# Side-chain swaps in a nanobody against YiaD

The target is the inner membrane lipoprotein YiaD from Capnocytophaga ochracea.

Target sequence: MDRTYFKTGSDELTEGSEQQLKNIVAILKAYPKAAIRLGGYTDNTGSVEGNKKLSERRANSVLNKLVALGANKAQLSAQGYGAEHPLCPANDTPECKAKNRRIDIRLTAK

Starting nanobody, numbered sequentially rather than by an antibody scheme: DVQLVESGGGLVQPGGSLRLSCAASESISRFSEMAWYRQGPGEQRELVAVIIRGFPPYYADSVKGRFTISRDNAKNMVYLLMSNLRPEDTAVYYCNRLNRGPWGQGTQVTVSS

Modelled complex:
């Protein structure tokens, strides 16, 4: 699974994410009128408030990496959603929790 | 997550053409973007083409002018028409949304004399 993933309780990205980020930068450079909203998510480990803050830090970490790779910051926004909208609602196994610890992207027009 | 099945690959001589197909398990009309990627031996998966609702298609420089991405929302299909193929186009080709899993098995394209 090639989604951008995080270790539990951390804003550190897993290995292999950089190529995914480079692909996004190429898209943003090719489409200067497009924008990408980054949505950060956690599993259900931790408090509601703590998860919201962590997910926002994760989304901003990805945003900062995109800018470092050459993206225009004006085309990017980041928001943390904490444990909302789980991809694996049971939140029970390490694999299920790993699916929930993610950054989703949404492409929009300016 | 949507399940994607790539097809249409094969062995072709330089200068030849192939049309790749991507069948999705869910309606793709909900998605603003679909893309084709490829992965050569020992390489990471690279972006080849993107089709985005409301924008002209994007193509990597290495394929611009030779490849055409299209989508048919009614048939729930995405296509990559490849022409004037070169040995460096040899790769496993995948379709997906913008860098999202899960990935399909891909379809092998081999360009050799």
């Amino acid at each position: 699974m090639d989604r951008t993933y995080f270790k539990t309780g951390s804003d550190e990205l897993t290995e292999g994410s950089e190529q995914q980020l480079k692909n996004i930068v190429a898209i943003l450079k090719a489409y200067p009128k497009a924008a990408i909203r980054l949505g950060g998510y956690t599993d259900n480990t931790g408090s509601v408030e703590g998860n919201k803050k962590l997910s926002e830090r994760r989304a901003n970490s990805v945003l900062n990496k995109l800018v470092a790779l050459g993206a225009n910051k004006a085309q990017l926004s980041a928001q943390g959603y904490g444990a909302e909208h789980p991809l694996c609602p049971a939140n029970d196994t390490p694999e299920c929790k790993a699916k929930n610890r993610r950054i989703d992207i949404r492409l929009t027009a300016k | 997550d949507v399940q994607l099945v790539e097809s249409g690959g094969g062995l072709v001589q330089p200068g030849g053409s192939l049309r790749l197909s991507c069948a999705a398990s869910e309606s793709i009309s909900r998605f603003s973007e679909m893309a084709w990627y490829r992965q050569g031996p020992g390489e990471q998966r690279e972006l080849v083409a993107v089709i985005i609702r409301g924008f002209p298609p994007y193509y990597a420089d290495s394929v611009k002018g030779r490849f055409t991405i299209s989508r048919d929302n009614a048939k729930n299909m995405v296509y990559l028409l490849m022409s004037n193929l070169r040995p460096e186009d040899t790769a496993v080709y995948y379709c997906n949304r913008l860098n999202r899993g899960p990935w399909g098995q891909g379809t092998q394209v081999t360009v050799s004399s």

Every structure and change in binding described here is computed, not measured.

## The CDR2 face

Which way does S32H/F55L/Y58K shift the nanobody's affinity?

Prediction: Upward; affinity likely rises. In CDR2, L55 keeps target Y31 but loses A109, while K58 gives up target I27 and retains A30 and Y31. In CDR1, H32 grazes target L107–A109. Binder Y37, V50 and L98 gain packing, so smaller side chains may let the surfaces settle together. This mutant becomes the template for further swaps.

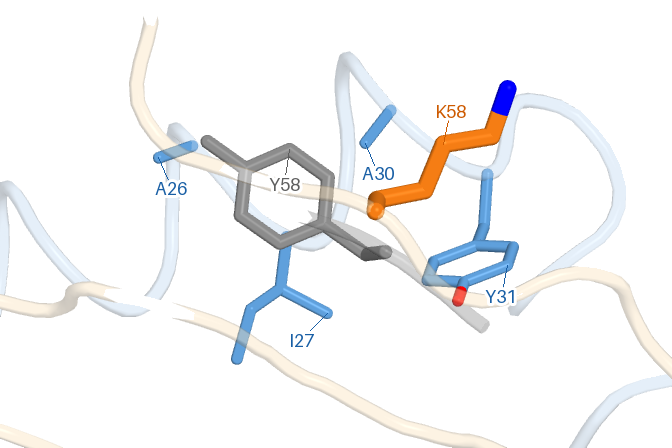
Y58K beside target I27, A30 and Y31, with the old side chain gray, the new one orange and target residues blue. In every panel, a dashed line is a polar contact in that particular model; the description keeps to bonds found in a majority of the models.

Does E33R/K58F/R100Y make the template bind better?

Prediction: No, it binds far worse. In the template, E33 rests on target L107, K58 lies against A30 and Y31, and R100 sits near the like-charged R3. The mutant cannot be placed reliably, so the responsible swap is unclear.

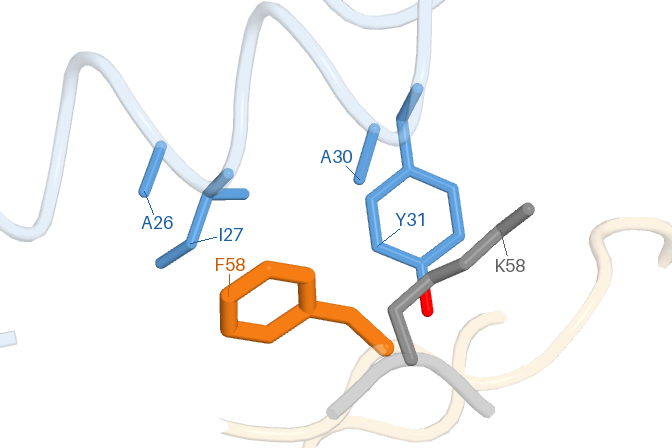
K58F near target A30 and Y31.

Does I52E/L55F affect binding?

Prediction: It seems to: binding weakens sharply, and the pose becomes uncertain. F55 only restores the starting residue. Suspicion therefore falls on E52, which puts a charge where isoleucine covers target Y31 and L107.

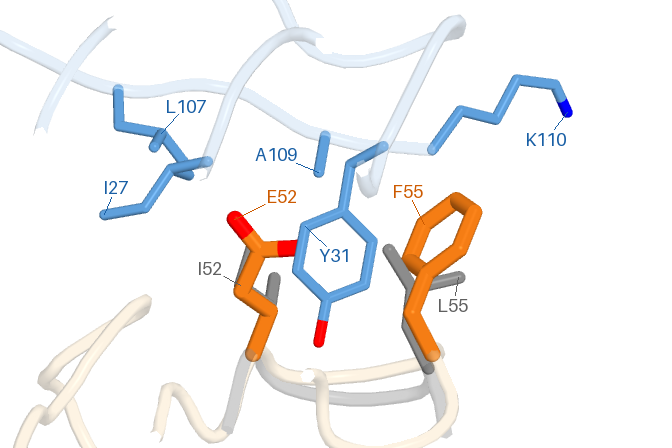
I52E/L55F overlaid on the template's pose, near target Y31 and L107.

## The CDR loops along the target's helix and strands

Is binding tighter, looser or the same with L98G/N99D/R100W?

Prediction: Much looser, with no dependable pose. In CDR3, L98 nestles among target I24, I27, I36 and I105, and N99 hydrogen-bonds to T4 and I103. Glycine probably leaves a hydrophobic gap, aspartate cannot donate side-chain hydrogen bonds, and W100 adds bulk.

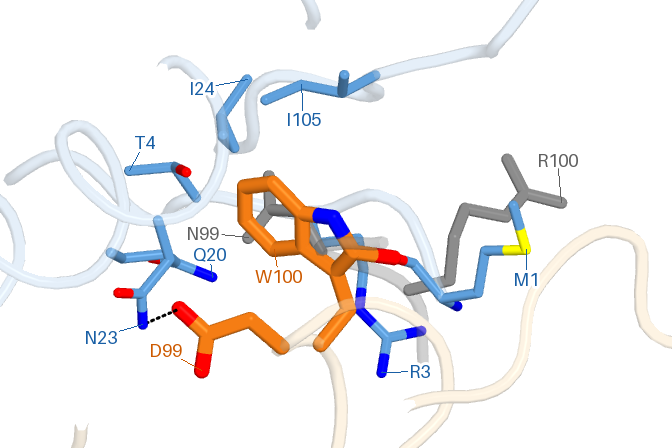
N99D/R100W near target R3, T4 and I105.

In which direction does I51D/G101Y move affinity?

Prediction: Downward; affinity likely drops, and placement is unreliable. I51 only skims target Y31, and G101 skims D2 and R3. These light contacts explain little, though either swap might distort its loop.

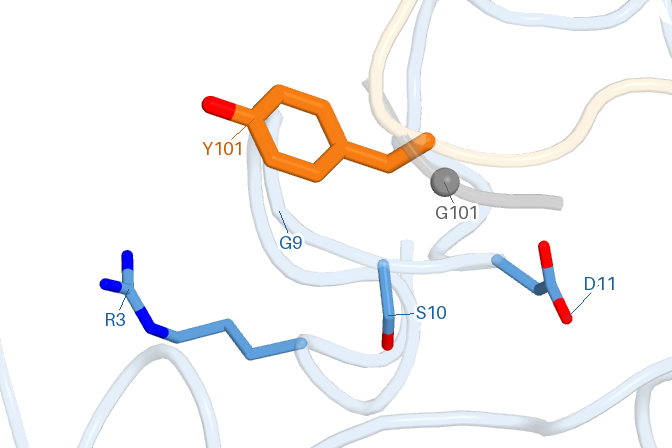
G101Y with target R3, G9, S10 and D11.

Does E33T/V50L/I52S improve binding?

Prediction: No, binding falls steeply, leaving no clear pose. In the template, E33, V50 and I52 together cover target I27, Y31 and L107. Small, polar serine may leave this patch exposed, while L50 may crowd it.

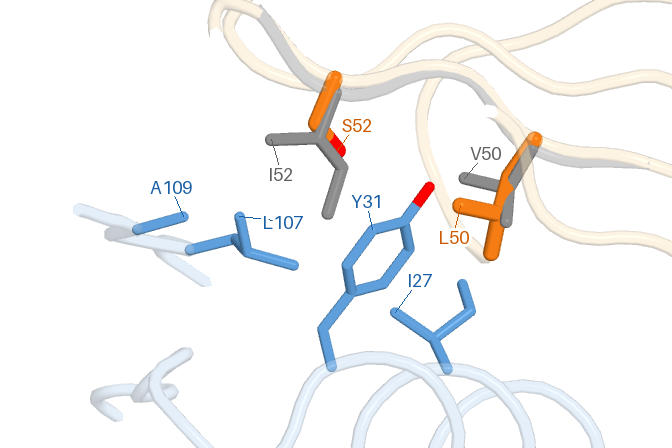
V50L/I52S superimposed on the template's pose, near target I27, Y31 and L107.

Does N99L/P102V change how the nanobody binds?

Prediction: Apparently so: binding weakens greatly, and the arrangement is unresolved. Leucine resembles asparagine in size but cannot make its side-chain hydrogen bonds to target T4 and I103. P102 merely brushes target D2, though its ring may brace CDR3.

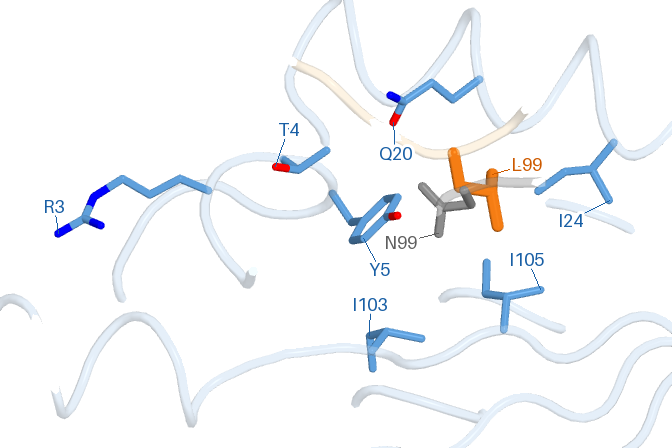
N99L near target T4, I103 and I105.

What is the verdict on H32Y/I52Y/R100V?

Prediction: Far looser, without a trustworthy pose. V100 removes a positive charge near target R3, yet the combination loses. Tyrosines may fit poorly where H32 skims target L107 and I52 sits against Y31 and L107.

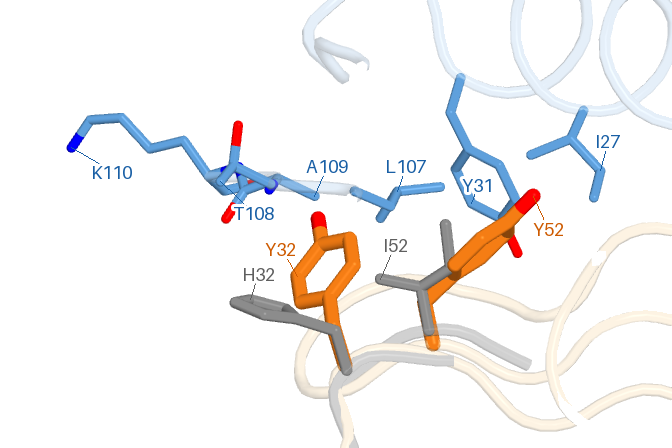
H32Y/I52Y laid over the template's pose, near target Y31 and L107.

Where does V50Y/I52M take affinity?

Prediction: Downward, probably a long way, and the model finds no firm placement. Both original residues are compact and branched, and both touch target Y31. A large ring and a flexible chain may match this surface badly.

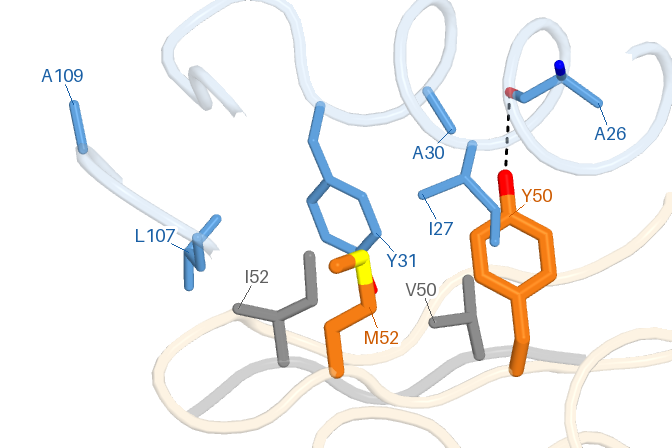
V50Y/I52M beside target I27, Y31 and L107.

Does I52W/K58V strengthen binding?

Prediction: No, it binds much worse, with the pose in doubt. Tryptophan may overfill the space I52 occupies by target Y31 and L107. Valine also lacks the reach of K58 across target A30 and Y31.

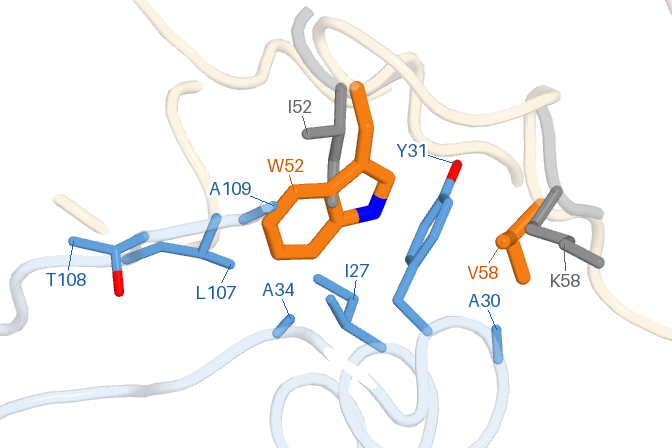
I52W/K58V overlaid on the template's pose, near target A30, Y31 and L107.

## The target's N-terminus and the Y31 patch

Does H32V/R97E/R100G have an effect on binding?

Prediction: It seems to: binding improves. G100 removes the charge near target R3 and makes a backbone hydrogen bond with M1, as does binder G101. E97 now brushes target M1, V32 stays near L107, and binder N99 trades its T4 bond for one to the I105 backbone. Less repulsion and a more pliable loop plausibly help, though no swap is isolated. This mutant is the new template.

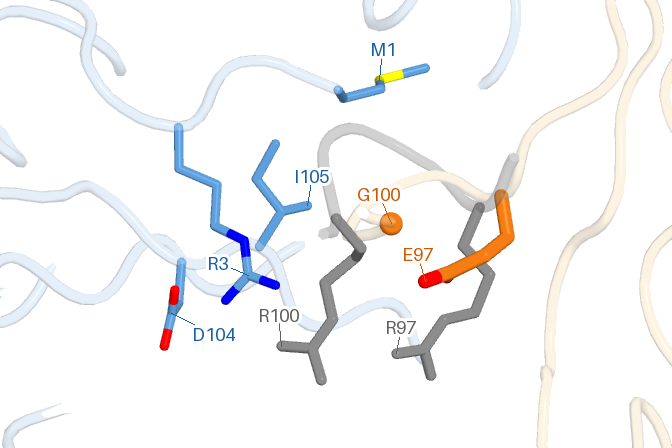
R97E/R100G near target M1, R3 and D104.

Does E33D/K58Y/E97R give tighter, looser or unchanged binding?

Prediction: Looser. Y58 covers more target surface, adding A26 and I27, and D33 grazes L107 instead of I27. However, R97 brings positive charge near target R3, and binder Y37, Q44 and R45 lose contacts with target Q19 and N23. These costs may outweigh the extra packing and several new hydrogen bonds.

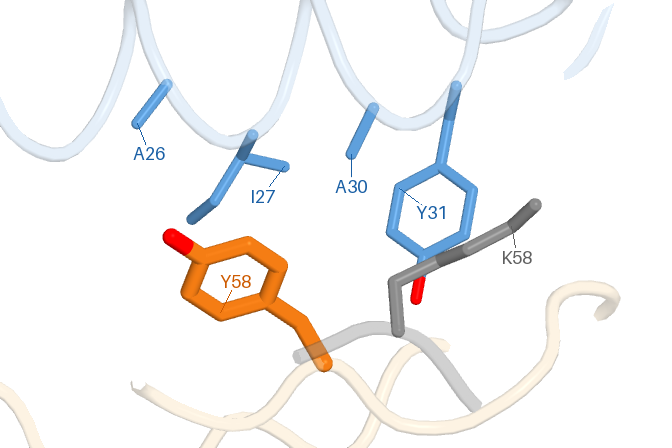
K58Y against target A26, I27, A30 and Y31.

How does affinity shift with V50I/I52L/N99T?

Prediction: Sharply downward, with no reliable pose. The swaps look mild, but V50 and I52 both sit against target Y31, where shape may matter. Threonine may also be too short to replace N99's bond to the target I105 backbone.

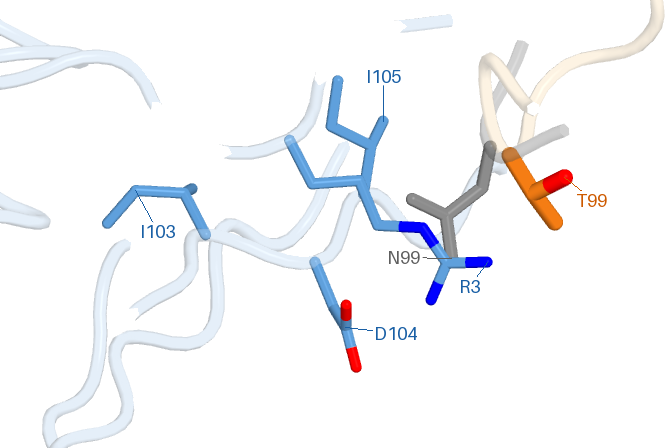
N99T superimposed on the template's pose, near target D104 and I105.

## CDR3 beside target I105

Does L55V/N96S/L98F help the nanobody bind?

Prediction: No, binding drops heavily, and placement is uncertain. The swaps shorten L55 at target Y31 and N96 near M1, while enlarging L98 at I105 and L107. The contacts do not single out a cause.

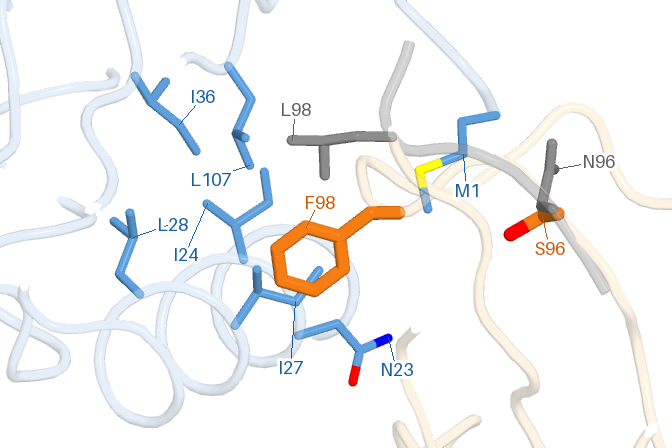
N96S/L98F laid over the template's pose, near target M1, I27 and L107.

Does L98P/N99E alter binding?

Prediction: It appears to: binding is much weaker, and no pose is convincing. Proline constrains the backbone and offers less surface to target I105 and L107. Glutamate cannot donate N99's side-chain hydrogen bond and may repel target D104.

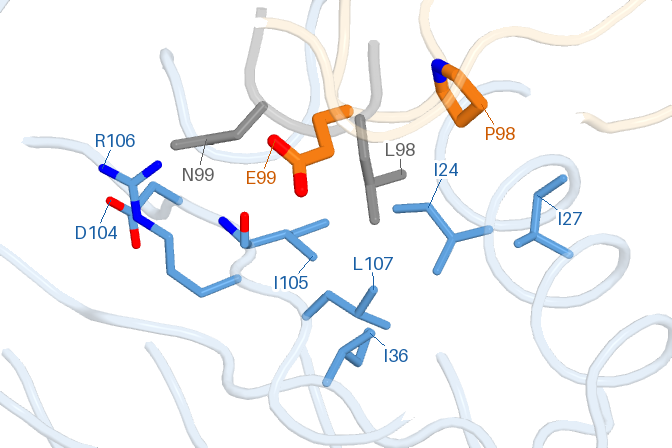
L98P/N99E near target D104, I105 and L107.

Tighter, looser or the same for I52W/L98Y/G101V?

Prediction: Far looser, with an unresolved pose. W52 adds bulk at target Y31, and Y98 brings a hydroxyl toward hydrophobic I105 and L107. V101 may disfavor the backbone shape that lets glycine bond to target M1.

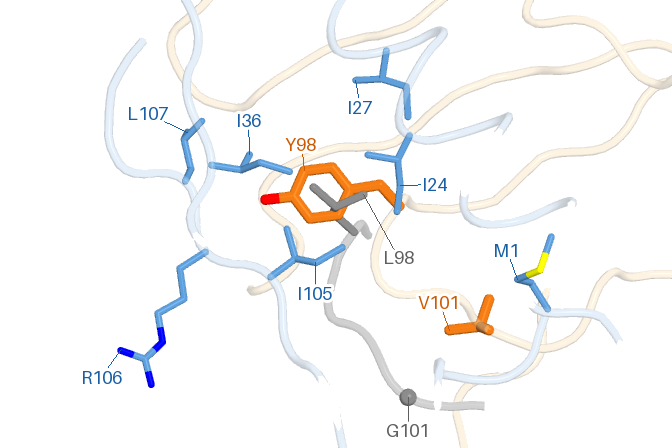
L98Y/G101V near target M1, I105 and L107.

Which way does L98Y/N99P move affinity?

Prediction: Downward, likely by a lot, and the model cannot settle on a pose. Proline removes the amide that bonds N99 to target I105. Y98 again adds a polar tip to a hydrophobic contact; either could be responsible.

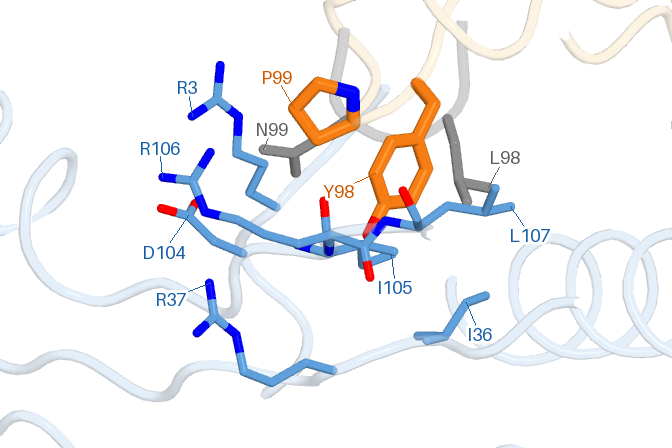
L98Y/N99P overlaid on the template's pose, near target D104, I105 and L107.

Does F31I/L98F make the template bind better?

Prediction: Yes, binding goes up. F98 keeps target I105 and exchanges L107 for I27. Binder V32 now packs against target L107, and binder R53 and N99 gain backbone bonds to K110 and R3, although G100 loses its bond to M1. Position 31 makes no lasting contact before or after, so the nonpolar ring is the likelier contributor. The earlier loss with F98 may thus reflect L55V or N96S. Both swaps are kept.

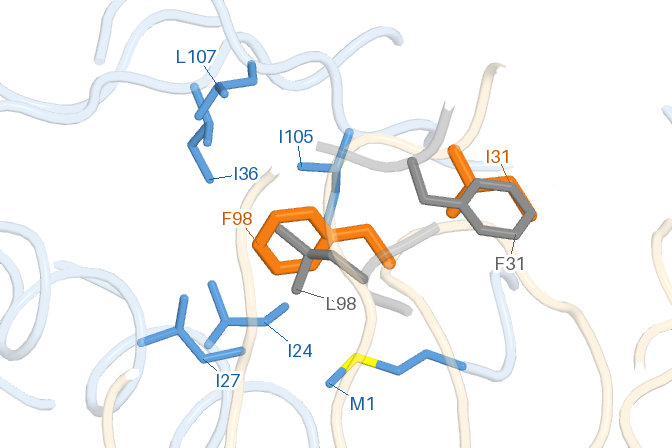
F31I/L98F with target I27, I105 and L107.

## The whole interface

This last mutant is the best overall. It carries F31I/S32V/F55L/Y58K/R97E/L98F/R100G, has a confidently modelled interface, and is predicted to bind far better than the starting nanobody.

Final sequence: DVQLVESGGGLVQPGGSLRLSCAASESISRIVEMAWYRQGPGEQRELVAVIIRGLPPKYADSVKGRFTISRDNAKNMVYLLMSNLRPEDTAVYYCNEFNGGPWGQGTQVTVSS

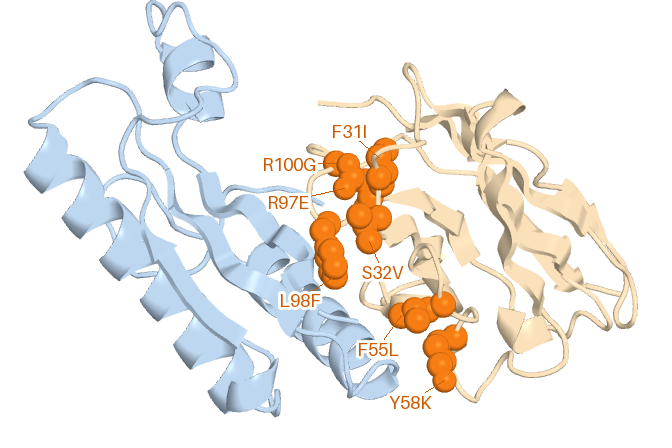
The final complex, with the target pale blue, the binder pale orange and side chains that differ from the start as orange spheres.

The predictions favor a closely fitted hydrophobic cover over target I27, Y31, I105 and L107. That means compact, branched V50 and I52, small V32, and leucine or phenylalanine at binder position 98. L55 and K58 flank target Y31, while framework Y37, Q44, R45 and L47 hold the target helix from Q19 to I27.

In CDR3, the models favor N99 as a hydrogen-bond donor to the target's backbone, with glycines at 100 and 101 beside its N-terminus. Near target R3, they favor acidic D1 and E97 over arginines at 97 and 100.

Every mutant that replaces V50, I52, N99 or G101 is predicted to bind worse, as are those with glycine, proline or tyrosine at 98. These are the swaps to avoid, although each comes with other changes and its own share remains an inference.